# A nanobody against a corrinoid adenosyltransferase

The surface this nanobody covers on a Microgenomates group corrinoid adenosyltransferase is mostly helical and flanked by loops. It offers aliphatic side chains, tyrosine rings, exposed backbone and a few charges.

Target sequence: MSIYTRTGDNGTTSLFGGKRVLKSDLLVETYGIIDELSSFLGLLIFYIKNKSDKKDVTAIQKDLYLIMGNLAGARTNLNPLDKRIAQFEKEIDLLENQLPPLSQFVLPQGSIVSIYAHICRTICRRAERNFVRYYNSQKSKQKNFKSILSYFNRLSDYLYIKARQYNKNKKEEMRV

Starting nanobody: EVQLVESGGGLVQAGGSLRLSCVASGITIGDRLLAWYRQPPGNERDWVATIILGHTFYADSVKGRFTVSRDNAKNTLYLQMNSLEPEDTATYYCWDNADSIWGQGTLVTVSS

Structure prediction before any mutation:
């Protein structure tokens, strides 16, 4: 018999002696991922040196709180999301003109700040996937939810291009 | 069978306080999204407060006066209502988002 039982290694409990019937709340799962994203954006902010970028990422955290309140039932005005999406698109366009075109897959490594931007990007993609599942489970589709979907989609693109930007100056950001 | 049972409603004078309870059975309330709604006489059901993953959210009309909380050991959601106003008169319902289940409601009447 092994020193370890290995009962936990498969990600369940007898954990999988029987699959537990869980009444998953897709909304709560999405909410939790958004909360996680905001926490990692805080870590990203810690490593950002540029004050303007810190302010921009802080504004993203405030947008996420607005979304979280809306999911919790608050009747919040989500018009700021549409303005933010336009700002993301403008920044992406500017940076794409300044960075080499890509024709192949980019590995998410490099400077610490670039790595955390990539981590935030992947969490943002998971939030989007879970929100789509929640949105599709609703009998009546709320109008403002399209703004939330667009926001997550564009935010992941924004984080991707910022991660590339943070690797452009290797002398400052490639210290490991 | 999943059930939510509200209690603690009643008649109270303006400026007074009440604490509502919502006892859940057939589910564990845990980290679920749980909420309080209210339906004033002759009006639609309005959102009051939500608790989710340790965070709380409140409608502007009750912010600072109402507090939502839960006791997982008692499987109970609470709404502490202070500084009550006649406009708070309504039937109060608890809501479990995951199962889309309402309680039966408890009437709160605030006299001027």
């Amino acid at each position: 018999m092994s020193i370890y039982t290995r009962t936990g290694d498969n990600g369940t409990t007898s954990l999988f002696g029987g699959k537990r019937v869980l009444k998953s709340d897709l909304l709560v799962e999405t909410y939790g991922i958004i909360d996680e994203l905001s926490s990692f954006l805080g870590l990203l902010i810690f490593y950002i040196k540029n004050k303007s970028d810190k302010k921009d990422v802080t504004a993203i955290q405030k947008d996420l709180y607005l979304i979280m309140g809306n999911l919790a039932g608050a009747r919040t005005n989500l018009n700021p999301l549409d303005k933010r999406i336009a700002q993301f698109e403008k920044e992406i366009d500017l940076l794409e003109n300044q960075l080499p075109p890509l024709s192949q897959f980019v590995l998410p490594q490099g400077s610490i700040v670039s790595i955390y931007a990539h981590i935030c990007r992947t969490i943002c993609r998971r939030a989007e996937r879970n929100f789509v599942r929640y949105y599709n489970s609703q009998k009546s589709k709320q109008k403002n939810f399209k703004s939330i979907l667009s926001y997550f989609n564009r935010l992941s693109d924004y984080l991707y291009i910022k991660a590339r930007q943070y690797n452009k100056n290797k002398k400052e950001e490639m210290r490991v | 069978e999943v059930q939510l049972v509200e209690s603690g409603g009643g008649l109270v004078q303006a400026g007074g306080s009440l604490r509502l309870s919502c006892v859940a059975s057939g589910i564990t309330i845990g980290d679920r999204l749980l909420a309080w709604y209210r339906q004033p006489p002759g009006n639609e059901r309005d959102w009051v407060a939500t608790i989710i993953l340790g965070h709380t959210f409140y409608a502007d009309s009750v912010k600072g006066r109402f507090t939502v909380s839960r006791d997982n050991a008692k499987n109970t959601l609470y709404l502490q209502m202070n500084s009550l106003e006649p406009e708070d008169t309504a039937t109060y319902y608890c809501w479990d988002n995951a199962d889309s289940i309402w309680g039966q409601g408890t009437l709160v009447t605030v006299s001027s």

Residues are numbered sequentially along each chain, not by an antibody scheme. All structures and binding effects here are computed, and only experiment could confirm them. Each step makes substitutions in the incumbent, the best binder so far.

## The helical face

Step 1 is H55L in CDR2, where the histidine lies against target Tyr31 and hydrogen-bonds to it. Note on H55L: predicted binding goes down sharply. The variant has no reliable placement on the target. Leucine cannot make the hydrogen bond, which may explain the loss.

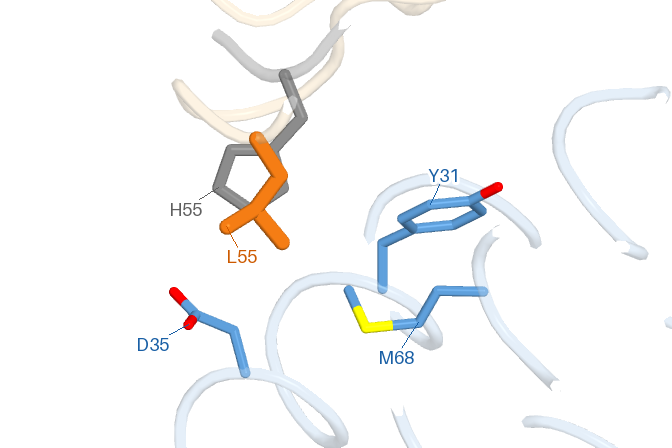
H55L near target Tyr31, Asp35 and Met68, with the old side chain gray, the new one orange and target residues blue. Dashes in these pictures mark polar contacts in a single prediction; the discussion ignores those that don't recur across predictions.

Step 2 is L33M in CDR1, where the leucine touches target Leu27. In the prediction, L33M renders the binder more potent than the incumbent. Met33 keeps Leu27 and also reaches target Val28 and Ala72, so a longer, flexible side chain probably fills this nonpolar patch better. It is carried forward.

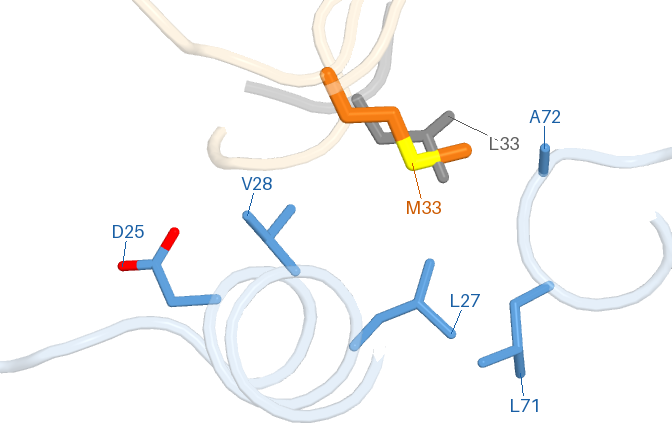
L33M among target Leu27, Val28 and Ala72.

## CDR3 and the loop around target Asp25

Step 3 combines N97H, A98R and S100R. Asn97 hydrogen-bonds to the backbone of target Ser24, Ala98 bonds to that serine through its own backbone, and Ser100 has no steady partner. The binder bearing all three is predicted to engage the target more tightly than the incumbent does.

His97 hydrogen-bonds to target Asp25 and rests against it and Leu27. Arg98 lies along target Lys23 and Asp25, while Arg100 only grazes Gln138. Hydrogen-bond donors and positive charge plausibly suit the aspartate, though the credit cannot be divided. All three are kept.

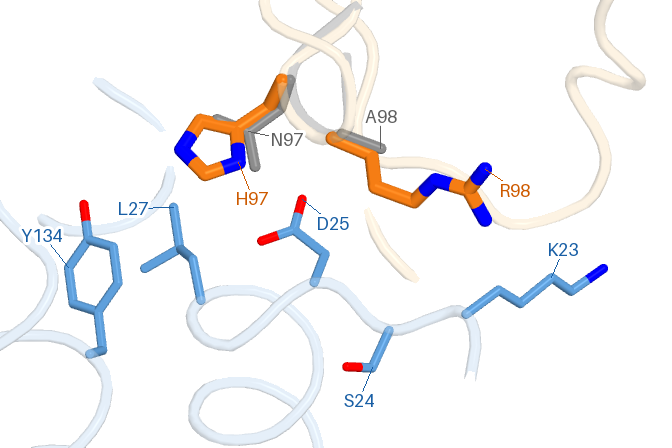
N97H and A98R near target Lys23, Ser24, Asp25 and Leu27, with the old binder overlaid on the new pose.

## CDR2 and CDR3 across helix and loop

Step 4 combines T50V, F57L and R98E. In CDR2, Thr50 touches target Ala72 and hydrogen-bonds to its backbone, while Phe57 covers Tyr31, Tyr65, Met68, Gly69 and Ala72. Arg98 borders target Lys23 and Asp25. This variant loses much of its predicted affinity, and its position on the target is uncertain. The missing hydroxyl, the missing ring or a new negative charge near Asp25 could each be responsible.

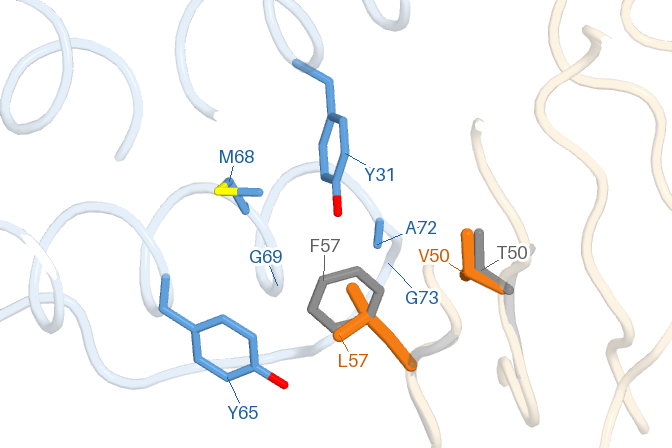
F57L and T50V overlaid on the incumbent's pose, near target Tyr31, Met68 and Ala72.

Step 5 combines F57W, D99S and R100K. Phe57 covers the patch just described, Asp99 has no steady partner, and Arg100 brushes target Gln138. Note on this trio: computed binding goes up.

Trp57 retains the phenylalanine's partners and adds a hydrogen bond to target Tyr31, although binder Leu53 loses touch with that tyrosine. Ser99 and Lys100 make no lasting contact. The indole, with its broad face and NH donor, is an attractive explanation, but removing a negative charge at position 99 may also help. This variant becomes the incumbent.

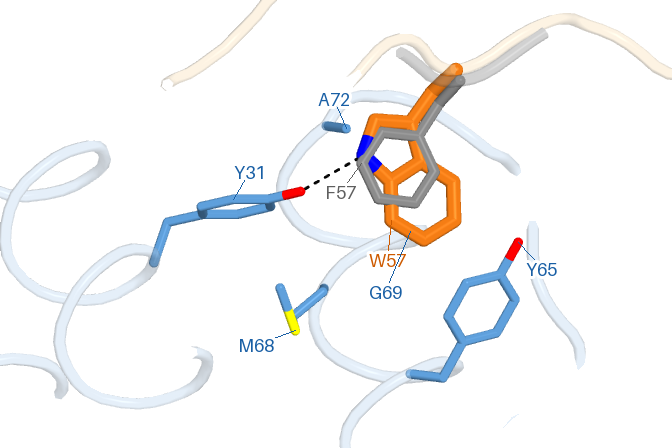
F57W among target Tyr31, Tyr65, Met68, Gly69 and Ala72.

Step 6 combines L53Y, H55W and R98Y. Leu53 in CDR2 touches target Val28, His55 bonds to Tyr31, and Arg98 now rests on Asp25 alone. These substitutions may render the binder far less potent than the incumbent, by prediction. No dependable complex emerges. The bulky rings might crowd the interface, but there are no contacts to confirm this.

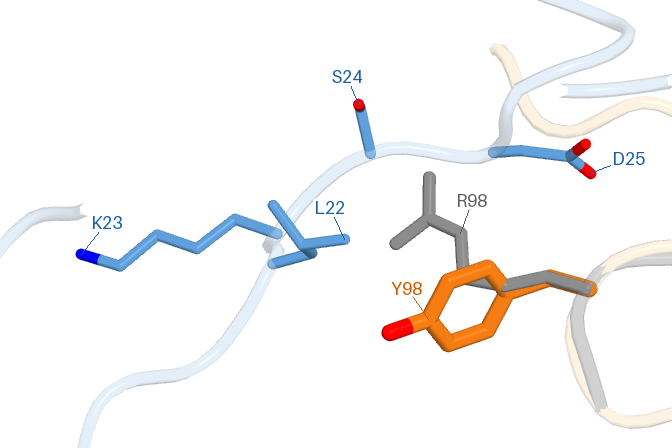
R98Y overlaid on the incumbent's pose, near target Lys23, Ser24 and Asp25.

Step 7 combines T50F, H55K and H97S, replacing residues that hydrogen-bond to target Ala72, Tyr31 and Asp25, respectively. The binder bearing them is expected to engage the target much less tightly than the incumbent does. Its binding mode is unresolved, perhaps because polar anchors across the site are disturbed together.

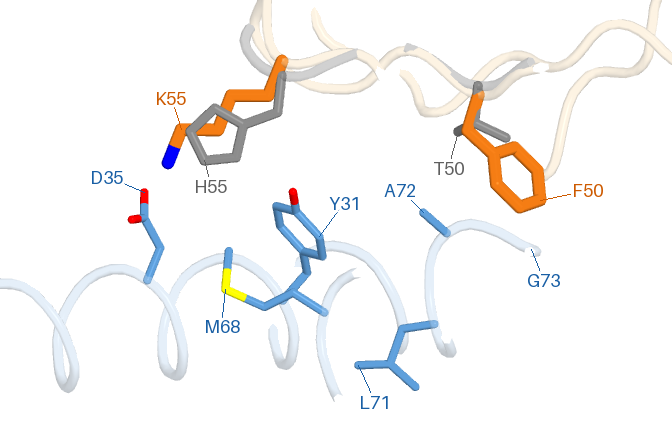
T50F and H55K overlaid on the incumbent's pose, near target Tyr31, Asp35 and Ala72.

Step 8 is L53M, at the leucine that touches target Val28. The L53M variant roughly keeps its predicted affinity. Met53 extends to target Tyr31 and Gly32 as well, yet the wider reach brings no clear benefit, possibly because ordering a flexible chain has a cost. Leu53 stays.

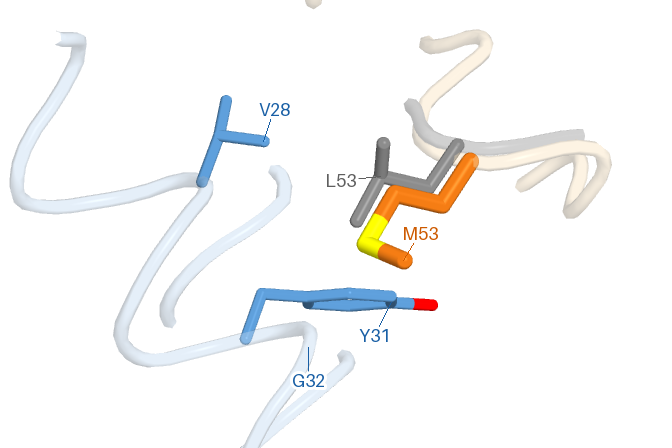
L53M beside target Val28, Tyr31 and Gly32.

Step 9 combines T50F, W57V and H97V. Thr50 bonds to target Ala72, Trp57 spans the patch from Tyr31 to Ala72, and His97 meets Asp25 and Leu27. Note on this set: predicted binding falls steeply. The variant cannot be placed with confidence. None of the new side chains can hydrogen-bond, and valine is probably too small to stand in for an indole.

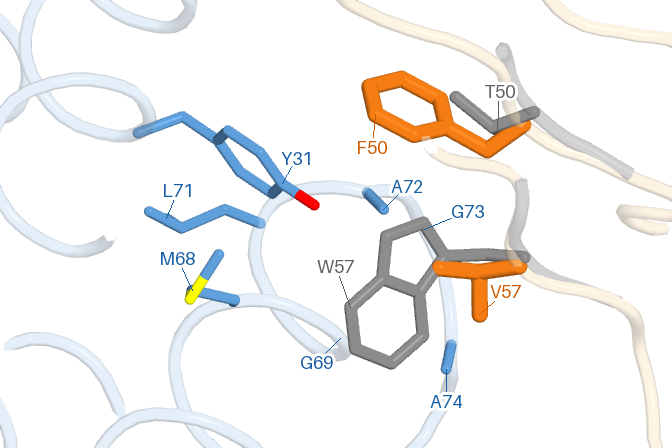
W57V and T50F overlaid on the incumbent's pose, near target Tyr31, Met68 and Ala72.

## The histidines facing target Asp25 and Tyr31

Step 10 is H97T, replacing the ring that bonds to target Asp25 and touches Leu27. H97T is predicted to render the binder less potent than the incumbent. Thr97 merely skims target Ser24, while binder Arg98 picks up target Leu22. Threonine is polar but seems too short to reach the histidine's partners.

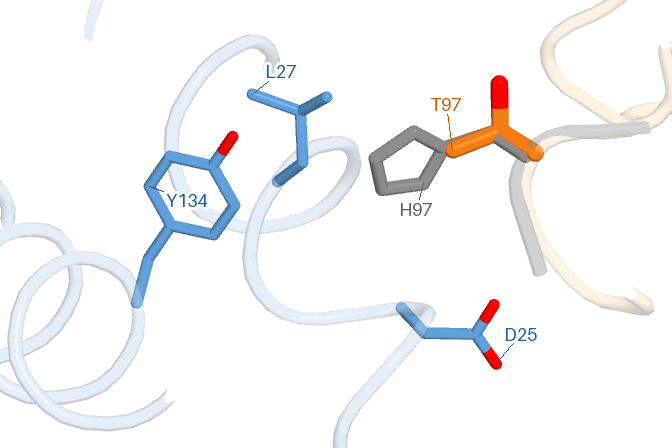
H97T near target Asp25, Leu27 and Tyr134.

Step 11 makes H55L in the present incumbent, where His55 still touches and bonds to target Tyr31. The binder bearing H55L is computed to engage the target far less tightly than the incumbent does. This time the model shows Leu55 against Tyr31, without a hydrogen bond. Together with step 1, this suggests that nonpolar contact alone is insufficient here.

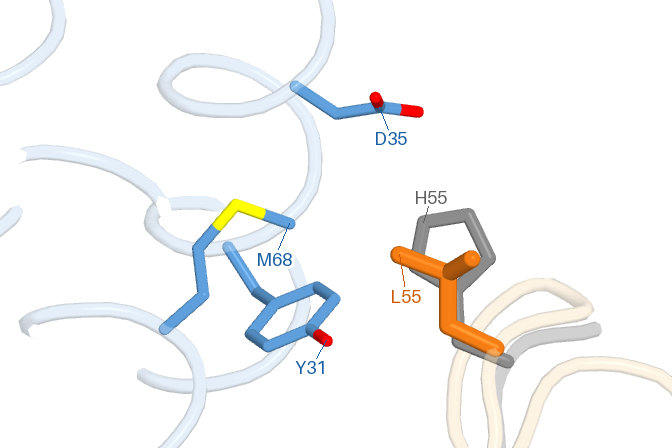
H55L near target Tyr31, Asp35 and Met68.

## The span from target Asp25 to Ala72

Step 12 combines T50D, H97V and R98K. Thr50 bonds to the backbone of target Ala72, His97 meets Asp25 and Leu27, and Arg98 adjoins Asp25. The variant suffers a large loss of predicted affinity, with no trustworthy binding geometry. Aspartate may be poorly accommodated beside Ala72, and valine cannot bond to Asp25.

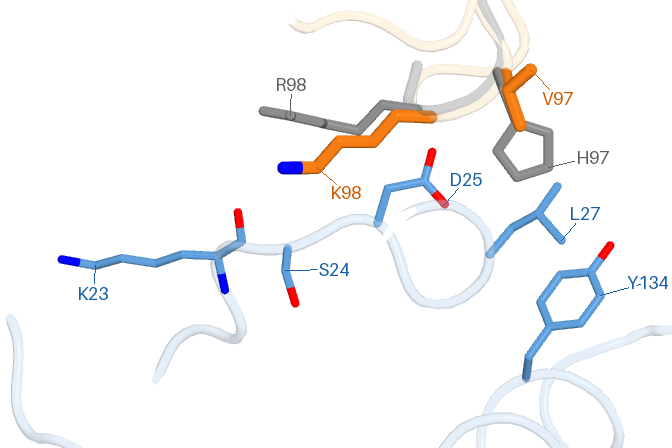
H97V and R98K overlaid on the incumbent's pose, near target Lys23, Asp25 and Leu27.

Step 13 combines I52R, L53F and R98S. Ile52 in CDR2 touches target Val28 and Tyr31, Leu53 touches Val28, and Arg98 touches Asp25. Note on these substitutions: modelled binding drops greatly.

Arg52 keeps only Tyr31, Phe53 has no steady partner, and Ser98 scarcely reaches Val28. Binder His97 leaves Asp25, and Trp57 no longer lies against Tyr31. Binder Met33 gains Val28 and Tyr31, and Lys100 forms a salt bridge with Asp25, but these apparently fail to compensate.

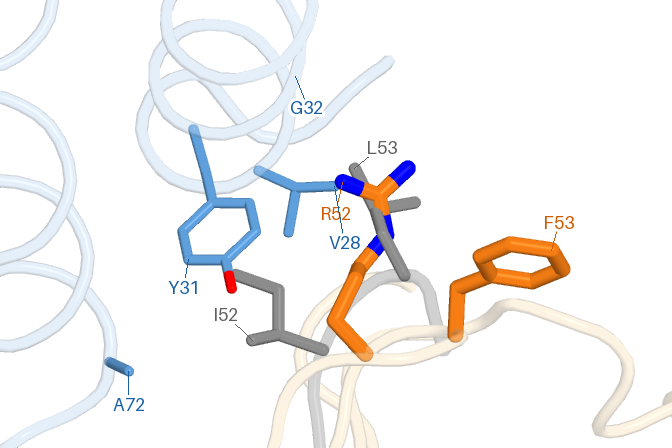
I52R and L53F near target Val28, Tyr31 and Gly32.

Step 14 combines W57H, H97I and R98K. Trp57 covers its helical patch and bonds to target Tyr31, while His97 and Arg98 meet Asp25, the histidine also touching Leu27. The prediction is that they render the binder much less potent than the incumbent.

His57 preserves the tryptophan's contacts, but Ile97 retains only Leu27 and Lys98 moves to target Leu22. Binder His55 switches its hydrogen bond from Tyr31 to target Asp35, and Met33 gains Val28. Losing Asp25, the smaller ring at position 57 and the displaced bond could all contribute.

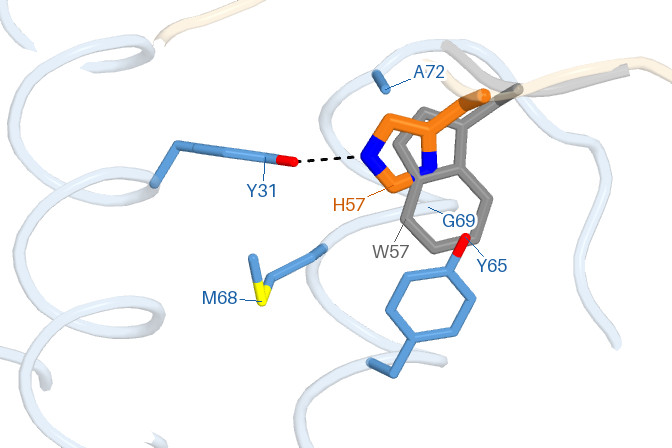
W57H among target Tyr31, Tyr65, Met68, Gly69 and Ala72.

Step 15 combines I52N, L53A and R98A. Ile52 and Leu53 share target Val28, Ile52 also touches Tyr31, and Arg98 borders Asp25. The binder bearing these is predicted to engage the target far less tightly than the incumbent does.

Asn52 retains only Tyr31, Ala53 makes no steady contact, and Ala98 hardly reaches Asp25. Binder His97 loses both Asp25 and Leu27. As in step 13, a salt bridge from binder Lys100 to Asp25 appears, yet seems a poor exchange for uncovering Val28 and dislodging His97.

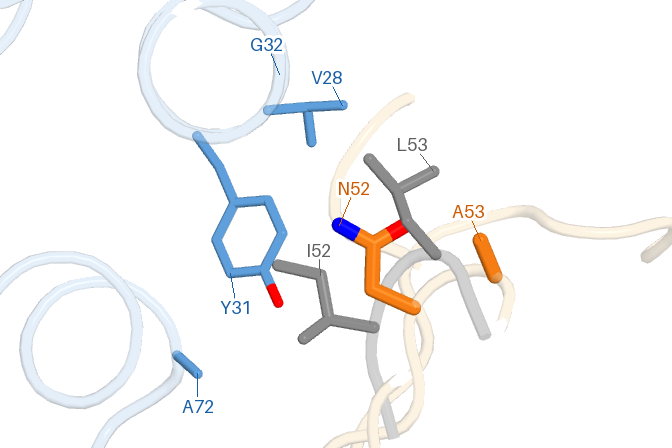
I52N and L53A near target Val28, Tyr31 and Gly32.

Step 16 combines M33V, T50I and H55Y. Met33 now touches target Leu27 and Ala72, Thr50 bonds to the Ala72 backbone, and His55 bonds to Tyr31. This variant loses a great deal of computed affinity.

Val33 reaches only Leu27. Ile50 touches target Ala72, Gly73 and Ala74 without a hydrogen bond, while Tyr55 leaves Tyr31 to bond to Asp35 and touch Tyr65 and Met68. Binder Ile52 gains Ala72, and Thr56 and Trp57 gain bonds to Tyr65. However, framework Trp47 loses Gly73 and Ala72, including its bond to the Ala72 backbone. The new contacts probably cannot replace the anchoring at Ala72 and Tyr31.

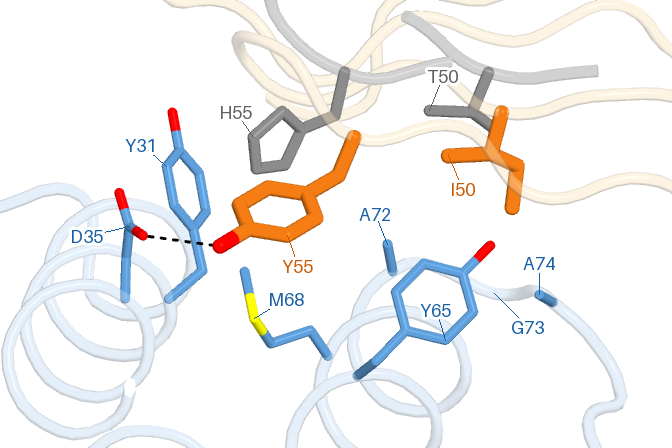
H55Y and T50I near target Tyr31, Asp35, Tyr65 and Ala72.

## What the surface asks of a binder

The best design is that of step 5, which differs from the start by L33M, F57W, N97H, A98R, D99S and S100K. Its interface is modelled with confidence, and its predicted binding is far stronger than the start's.

Final nanobody: EVQLVESGGGLVQAGGSLRLSCVASGITIGDRMLAWYRQPPGNERDWVATIILGHTWYADSVKGRFTVSRDNAKNTLYLQMNSLEPEDTATYYCWDHRSKIWGQGTLVTVSS

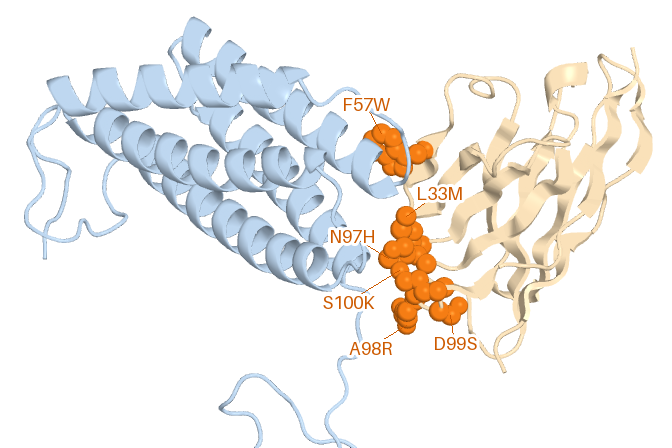
The final complex, with the target pale blue, the binder pale orange and side chains that differ from the start as orange spheres.

The predictions favor nonpolar coverage combined with well-placed hydrogen bonds. The clearest evidence comes from single substitutions: binder Met33 for target Leu27 and Ala72, His55 for Tyr31, and His97 for Asp25 and Leu27. Leucine and methionine serve about equally at position 53, beside target Val28.

Combined substitutions give less certain support to aliphatic Ile52 over target Val28, a small hydroxyl at position 50 for the Ala72 backbone, a broad aromatic at 57 between Tyr31 and Ala72, and Arg98 beside Asp25. Binder Trp47, never varied, covers target Ala72 to Ala74, while positions 99 and 100 make no steady contact.

The predictions disfavor replacing the hydrogen-bonding side chains with nonpolar ones, shortening residue 97 or uncovering target Val28. New contacts elsewhere, even a salt bridge, do not rescue the variants that give up these interactions.